Changes to a minibinder against an Mth938-like domain-containing protein

The target was an Mth938-like domain-containing protein from Alphaproteobacteria.

Target sequence: MSDDQLHLPGQYAIDSYGNGGFRFADMSHKGSLLILPAAMSNWPVKDGDELIETQFTKIIEQADSIDILVLGMGDKMYIPPKPIRQMCKQAGIVIEFMSTSNAVRTYNVLLDEQRRIAAALIAIE

Starting binder sequence: IFLQLNREAIAYLERLAARGHLTPEEFRELVADQYRMKEIYQLVILTGDDDPALIAEFNRKGAKFGRLVKKHSQ

Predicted structure:
């Protein structure tokens, strides 16, 4: 398993990705990455076509601080399951799904614009 | 955000074709896939038409495009 004890206060730009992980803040993280308003941490999700609601609980808990969730689905783009789309909509979160490569770029742009964002990024090779 | 990414995907296909990486038939089919994915996005995401067949079609085409990008990124 990746370093599932990752907890980095704050939101940092992602410097690179690949080899099953991400680099940011002079660190390397192996595994999928969850970026919340207050911290970056491990996201214990490996595959974008097996998403379930419980994987989004921490995002919904912080919904008052989040306008946009950037969802990086790995090497491909899938429409997220309806229950996930509905729970984000009901919490006032706009879900933007895309490949992980596009999600990293989008997250960095939105972070630089000081938007209220979360990101859930499935690691790619 | 999707509409911008959709335009970027088509531009990417144009570059692959210009470099000889796609046959005319492959280019035409892949561009048509992108237009169809845009149409499905509008139906499912913007209007709420959660037809499982539309979602499955979108996901197949997204996976196909993802494999293409991965193949040519190396």
């Amino acid at each position: 398993m990746s370093d599932d004890q990752l907890h980095l206060p704050g939101q940092y730009a992602i410097d690179s990705y690949g080899n099953g992980g991400f680099r940011f803040a002079d660190m390397s993280h192996k595994g999928s990455l969850l970026i919340l308003p207050a911290a970056m941490s491990n996201w214990p999700v490996k595959d974008g076509d097996e998403l379930i609601e419980t994987q989004f609980t921490k995002i919904i808990e912080q919904a008052d601080s989040i306008d946009i969730l950037v969802l990086g689905m790995g090497d491909k783009m899938y429409i997220p399951p309806k229950p996930i789309r509905q729970m984000c909509k009901q919490a006032g979160i706009v879900i933007e799904f895309m490949s992980t490569s596009n999600a990293v770029r989008t997250y960095n742009v939105l972070l630089d614009e000081q938007r209220r964002i979360a990101a859930a990024l499935i690691a790619i090779e | 955000i999707f509409l911008q990414l959709n335009r970027e995907a088509i531009a990417y296909l144009e570059r692959l074709a210009a470099r000889g990486h796609l046959t005319p038939e492959e280019f035409r089919e892949l561009v048509a896939d992108q237009y169809r994915m845009k149409e499905i996005y509008q139906l499912v995401i913007l209007t709420g038409d959660d037809d499982p067949a539309l979602i499955a079609e979108f996901n197949r085409k997204g996976a196909k495009f993802g494999r293409l990008v991965k193949k040519h990124s190396q």

Binding was never measured; all structures and outcomes described here were computed predictions.

1. With Ile1 to Met, Phe2 to Gly, Tyr41 to Ile and Phe58 to His, the binder was predicted to grip the target far less tightly than the parent sequence, here the starting design. No reliable complex emerged. In the parent, Ile1 lay against target Glu96, Phe2 against Met77 and Tyr41 against Phe97, while Phe58 met Met77, Tyr78, Ile79 and Phe97. Removing or altering three aromatic rings probably weakened the cover over this largely hydrophobic patch.

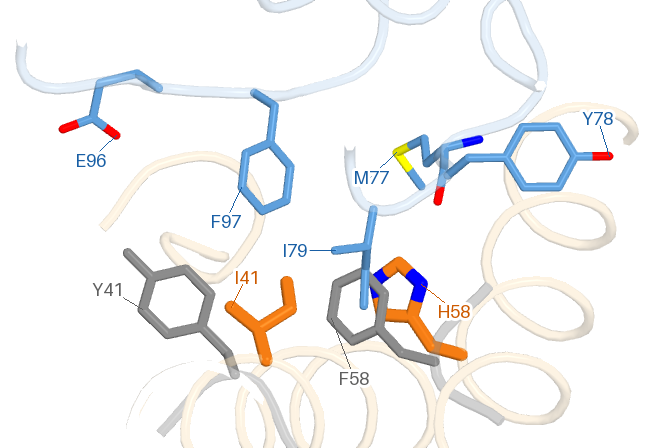
Phe58 to His and Tyr41 to Ile beside target Met77, Tyr78, Ile79, Glu96 and Phe97, with old side chains gray, new ones orange and target residues blue. Each close-up shows one of several predicted models, with close polar atoms joined by dashes; the text goes by what most predictions agree on, which may be fewer bonds.

2. Following Ile1 to Asn, Val44 to Trp, Ile45 to Trp and Phe58 to Ile, the complex showed severely impaired predicted binding, and the binder's position became uncertain. Val44 and Ile45, in its second helix, had packed against target Ile79 and against Arg85 and Phe97, respectively. Tryptophans may have been too bulky for these sites, although the loss of the Phe58 ring could also have been responsible.

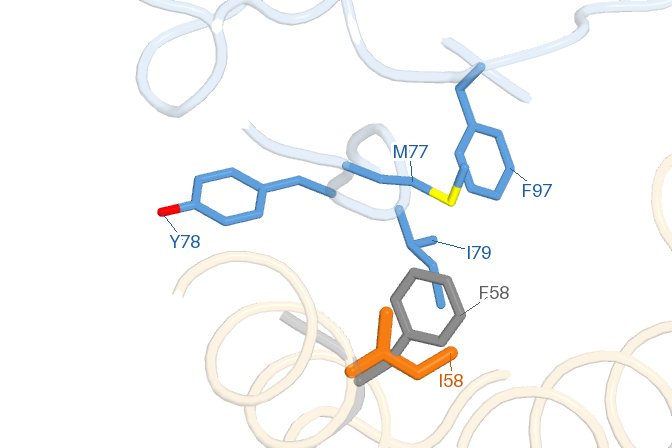
Phe58 to Ile, overlaid on the parent's pose, with target Met77, Tyr78, Ile79 and Phe97.

3. Grafting Glu8 to Leu and Lys70 to Pro onto the parent sequence greatly loosened its modelled grip. Glu8 had formed a salt bridge with target Arg105, and Lys70 another with target Asp75; neither replacement kept a lasting contact. The binder shifted, and its Ala63 left target Tyr78. Besides removing a charge, proline may have distorted the third helix.

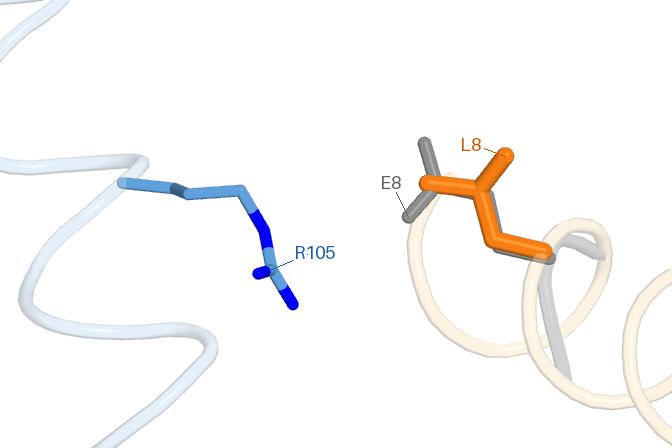
Glu8 to Leu beside target Arg105.

4. Computationally, the binder carrying Ile1 to Met and Tyr41 to Ile bound very unfavorably compared with the parent sequence. It could not be placed reliably, even with Phe2 and Phe58 intact. Ile1 and Tyr41 had rested on neighboring target strand residues, Glu96 and Phe97, so the branched shape of the first, the ring of the second, or both appeared to matter.

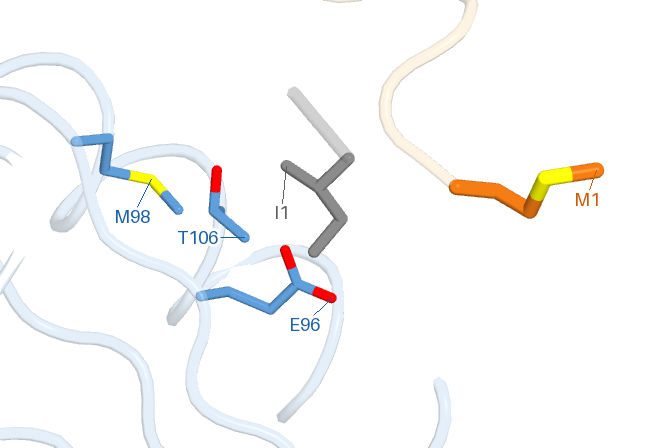
Ile1 to Met, overlaid on the parent's pose, with target Glu96, Met98 and Thr106.

5. The Ile1 to Asn, Leu5 to Val, Phe58 to Met and Gly62 to Val form was expected to hold the target much less tightly, and no dependable arrangement was found. Leu5 had reached target Met98 and Asn102, which a shorter valine might miss. Gly62 had only grazed target Lys76 and Met77, possibly leaving little room for a branched side chain. The changes at positions 1 and 58 offered competing explanations.

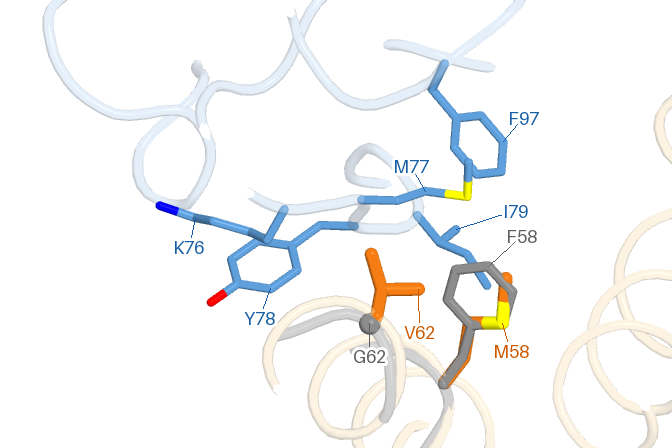
Phe58 to Met and Gly62 to Val, overlaid on the parent's pose, with target Lys76, Met77, Tyr78, Ile79 and Phe97.

6. After Leu3 to Phe and Asp49 to Asn, the complex showed improved predicted binding. Neither position, one in the binder's first helix and the other in a loop, touched the target consistently before or after, so contacts did not explain the gain. Both changes were carried forward in the new parent sequence.

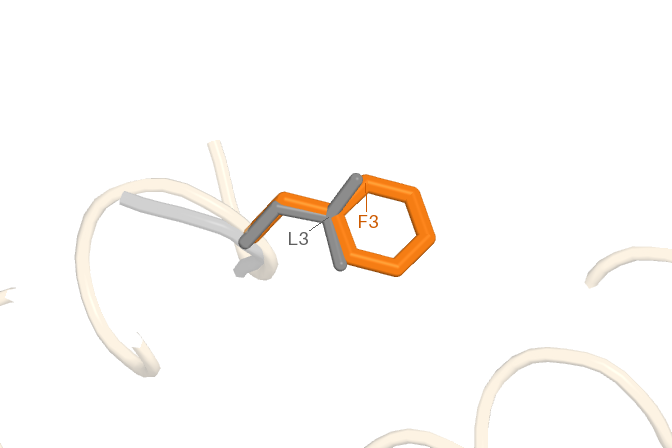
Leu3 to Phe, with no target residue near enough to be drawn.

7. Adding Ile1 to Val, Ile55 to Val, Asn59 to Tyr and Lys70 to Ala sharply weakened the computed grip, leaving the binder without a well-defined position. Ile55 had packed against target Ile79, while Asn59 lay on Tyr78 and hydrogen-bonded to the Ile79 backbone. Shorter valines and a bulky tyrosine may have spoiled the fit, and alanine could not supply the salt bridge to target Asp75.

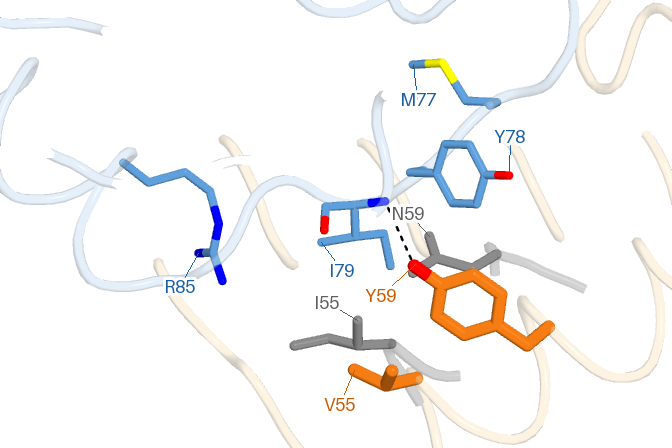
Asn59 to Tyr and Ile55 to Val with target Met77, Tyr78, Ile79 and Arg85.

8. In the prediction, the binder carrying Arg19 to Glu and Thr23 to Ser bound comparably to the parent sequence. Neither site engaged the target in either design, which probably explained why even a charge reversal was tolerated. The changes were not kept.

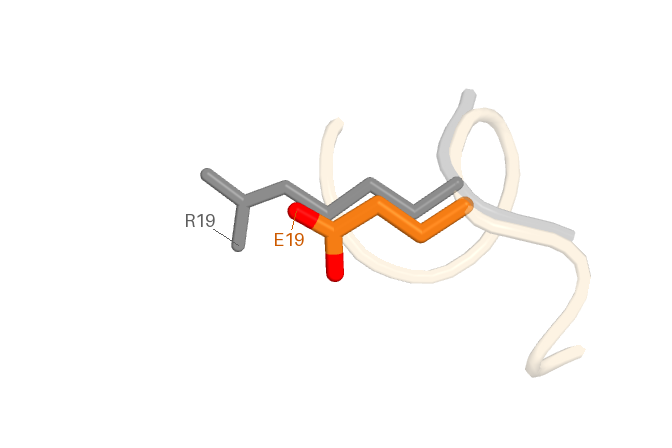
Arg19 to Glu, with no target residue within drawing range.

9. The Ala32 to Ser and Leu43 to Glu form was predicted to grip the target about as tightly as the parent sequence. Both second-helix positions stayed free of steady target contacts as they became more polar. The parent was retained.

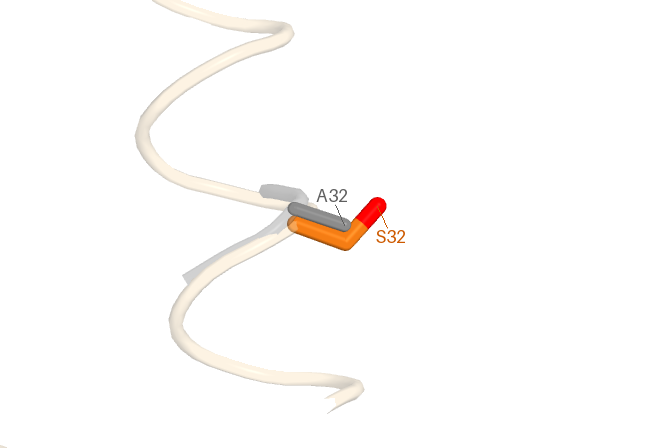
Ala32 to Ser, with no target residue close enough to appear.

10. Following Phe27 to His, Gln42 to Lys, Leu43 to Glu and Arg67 to Asp, the modelled complex showed improved binding. Arg67, in the third helix, had made no lasting contact, whereas Asp67 formed a salt bridge with target Lys76. Binder Ile1 also gained packing on target Thr106 and Ala63 on Lys76, while Phe58 lost its contact with Tyr78. The other changed residues made no steady target contact. A negative charge facing Lys76 was a plausible source of the gain, but it was not tested alone. All four changes entered the parent sequence.

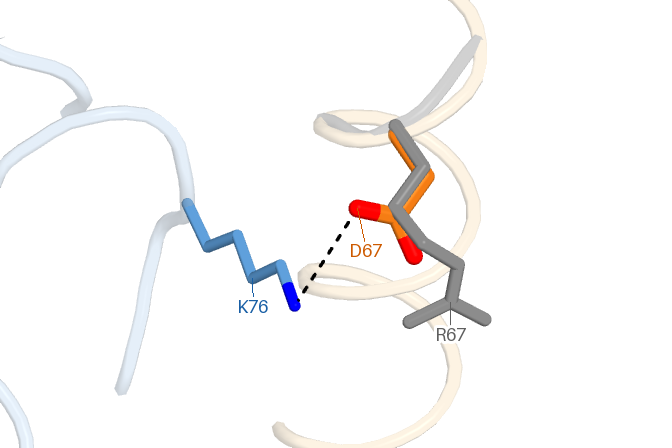
Arg67 to Asp beside target Lys76.

11. Introducing His21 to Leu and Gly62 to Ala into the parent sequence loosened its predicted grip. Loop position 21 had no regular target contact in either form. Ala62 packed against target Met77, which glycine had only brushed, yet the added contact brought no net benefit. Even a methyl group may have crowded the target loop, although an indirect effect of Leu21 remained possible.

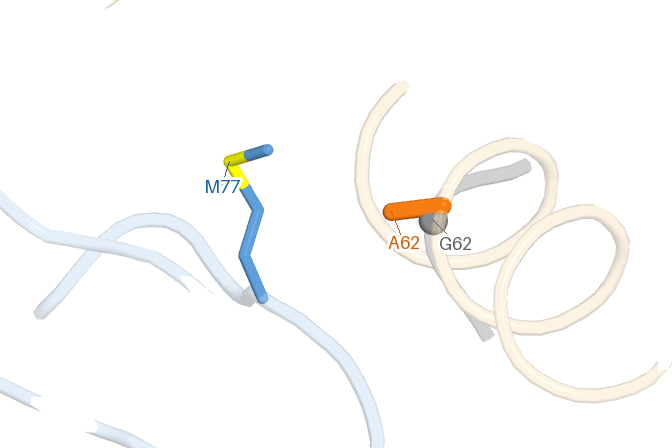
Gly62 to Ala beside target Met77.

12. Computationally, the binder carrying Met37 to Trp, Phe58 to Gln, Gly62 to Trp and Lys70 to Asn bound far less favorably than the parent sequence. Its placement was unreliable. Met37 had held no target contact, but glutamine put a polar group where Phe58 had met target Met77, Ile79 and Phe97. Trp62 probably lacked room, and Asn70 had no charge to offer target Asp75.

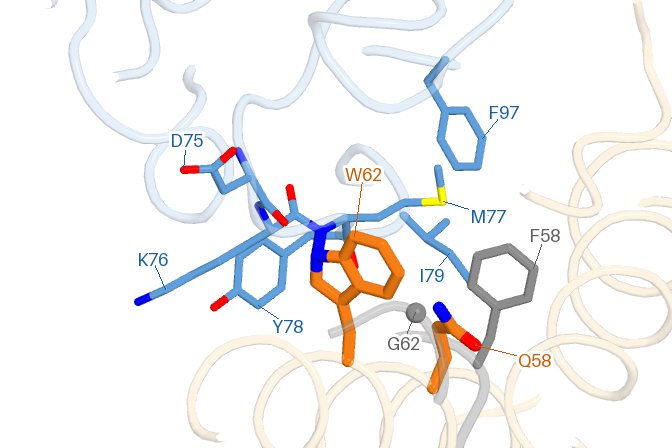
Gly62 to Trp and Phe58 to Gln with target Asp75, Lys76, Met77, Tyr78, Ile79 and Phe97.

13. With Tyr41 to Leu, Ile55 to Glu, Phe58 to Leu and Gly62 to Ile, the binder was expected to grip much less tightly, and no trustworthy complex resulted. The leucines were hydrophobic but lacked the flat rings that had lain against target Phe97. A charge beside target Ile79 and added bulk at position 62 may have compounded the loss.

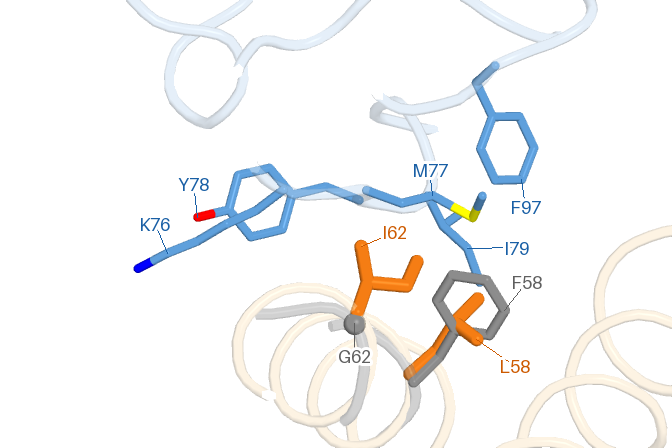
Phe58 to Leu and Gly62 to Ile, overlaid on the parent's pose, with target Lys76, Met77, Tyr78, Ile79 and Phe97.

14. After Leu5 to Met and Lys70 to Asn, the complex showed impaired predicted binding. Met5 kept leucine's packing on target Met98 and Asn102. Asn70 touched and hydrogen-bonded to target Asp75, but the salt bridge was gone, and binder Ile1 lost target Thr106. A neutral hydrogen bond may have been a poor substitute for the charge pair, though Met5 could have shared the cost.

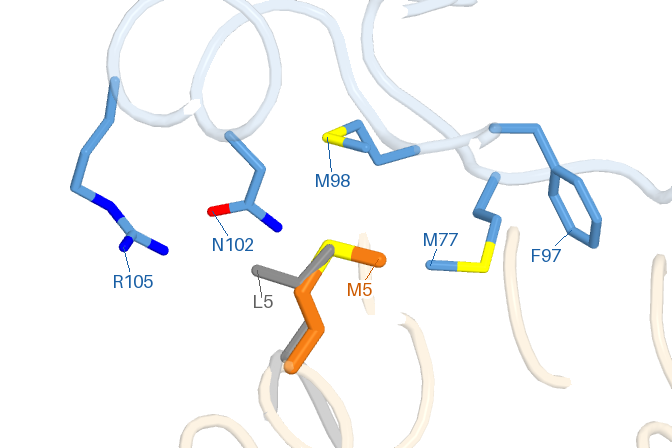
Leu5 to Met with target Met77, Phe97, Met98, Asn102 and Arg105.

15. Grafting Asp50 to Lys, Ile55 to Leu, Gly62 to Val and Lys70 to Asn onto the parent sequence greatly loosened its computed grip, and the binder found no clear position. Asp50, in a binder loop, had formed salt bridges with target Lys82 and Arg85, both of which would likely repel lysine. The other changes reshaped residues facing the target loop from Asp75 to Ile79, so the charge reversal could not be singled out.

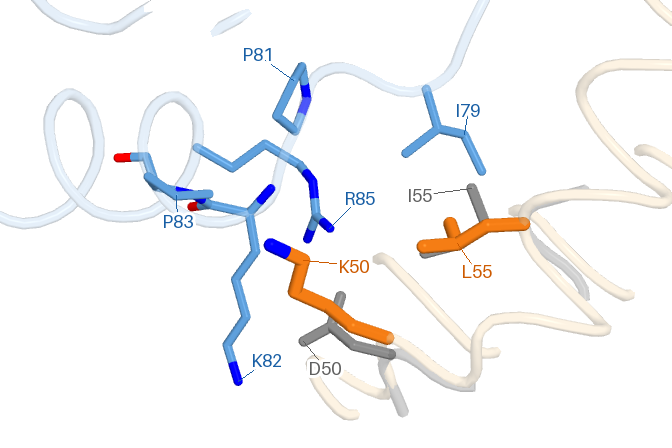
Asp50 to Lys and Ile55 to Leu, overlaid on the parent's pose, with target Ile79, Pro81, Lys82, Pro83 and Arg85.

16. As modelled, the binder carrying Tyr41 to His and Gly62 to Ser bound unfavorably compared with the parent sequence. His41 still packed on target Phe97, and Ser62 gained a hydrogen bond to the target Met77 backbone. The smaller, more polar ring may have covered Phe97 less well, or the serine may have cost more in crowding than its bond returned.

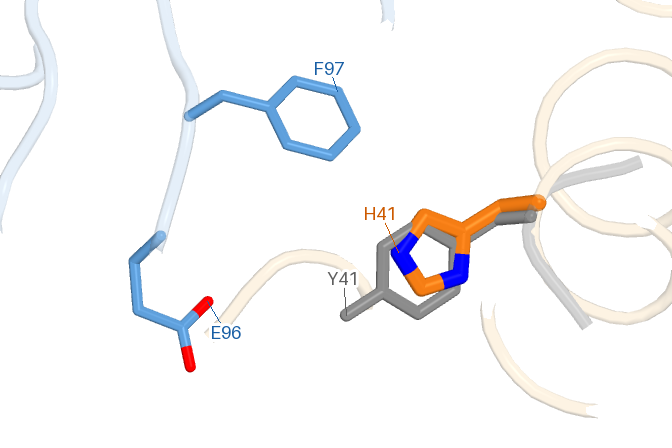
Tyr41 to His with target Glu96 and Phe97.

17. The Ile1 to Leu, Asp50 to Glu, Asn59 to Ala and Gly62 to Glu form was predicted to hold the target far less tightly. Leu1 added packing on target Met98 and a backbone hydrogen bond to Glu96, while Glu62 packed on Lys76 and Met77 and bonded to the Met77 backbone. However, Glu50 kept the salt bridge to target Arg85 but not to Lys82. Ala59 lost the hydrogen bond to target Ile79 and scarcely reached Tyr78, and binder Ile55 also left Ile79. These losses, perhaps with crowding at position 62, apparently outweighed the new contacts.

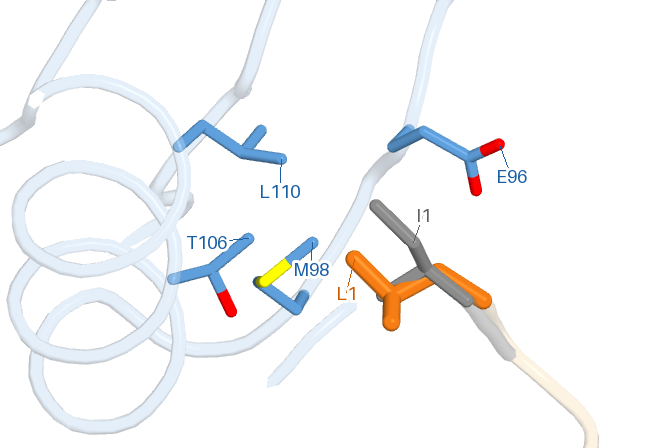
Ile1 to Leu with target Glu96, Met98, Thr106 and Leu110.

18. Following Leu30 to Phe, Ile45 to Val, Asn59 to His and Ala63 to Glu, the complex showed severely impaired predicted binding. Position 30 remained without steady contact, and His59 preserved asparagine's interactions. Glu63 stayed on target Lys76 and added packing and a hydrogen bond with Tyr78. The shorter Val45 kept target Phe97 but lost Arg85, and binder Asp50 lost its salt bridge to Lys82. Weaker engagement of these basic residues may have contributed, although the contacts did not clearly explain so large a drop.

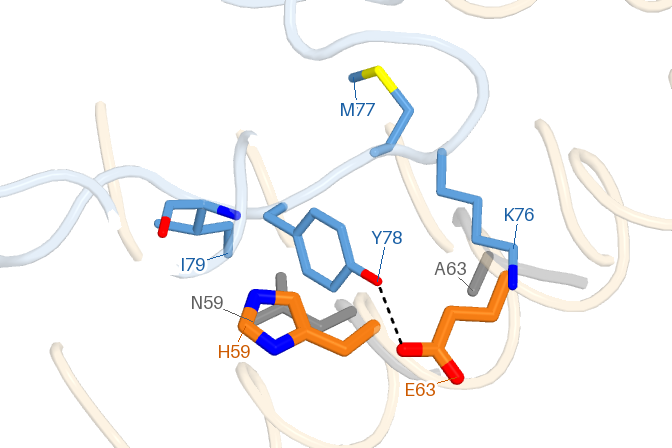
Asn59 to His and Ala63 to Glu with target Lys76, Met77, Tyr78 and Ile79.

Design 10 was the best overall, with a confidently modelled interface and far better predicted binding than the start. It carried Leu3 to Phe, Phe27 to His, Gln42 to Lys, Leu43 to Glu, Asp49 to Asn and Arg67 to Asp.

Final binder sequence: IFFQLNREAIAYLERLAARGHLTPEEHRELVADQYRMKEIYKEVILTGNDDPALIAEFNRKGAKFGDLVKKHSQ

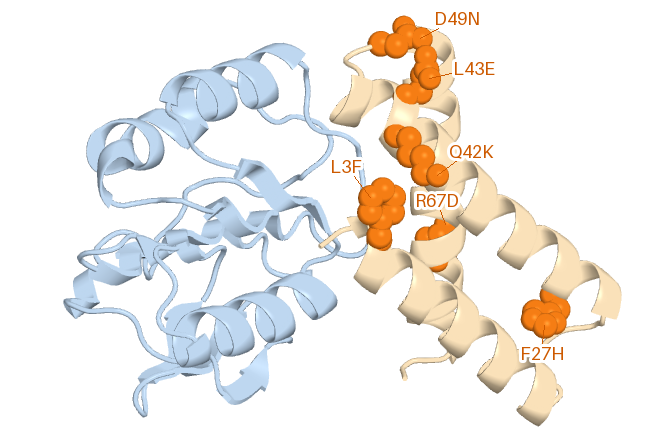
The whole final complex, with the target pale blue, the binder pale orange and side chains that differ from the start as orange spheres.

Because changes always came in groups, the preferences at individual positions were inferences. The predictions favored a hydrophobic center over target Met77, Ile79 and Phe97, with aromatic rings at binder Phe2, Tyr41 and Phe58 and compact, branched side chains at Val44, Ile45 and Ile55. They also favored keeping binder Ile1 against target Glu96 and Thr106, Leu5 against Met98 and Asn102, and a hydrogen-bonding side chain such as Asn59 at the Ile79 backbone.

Around this center, they favored complementary charges: binder Glu8 for target Arg105, Asp50 for Lys82 and Arg85, Asp67 for Lys76, and Lys70 for Asp75. The changes to avoid, by these predictions, were replacing Ile1 or the central rings, neutralizing or reversing the paired charges, and adding any of the tested side chains at binder Gly62, even those that made new contacts.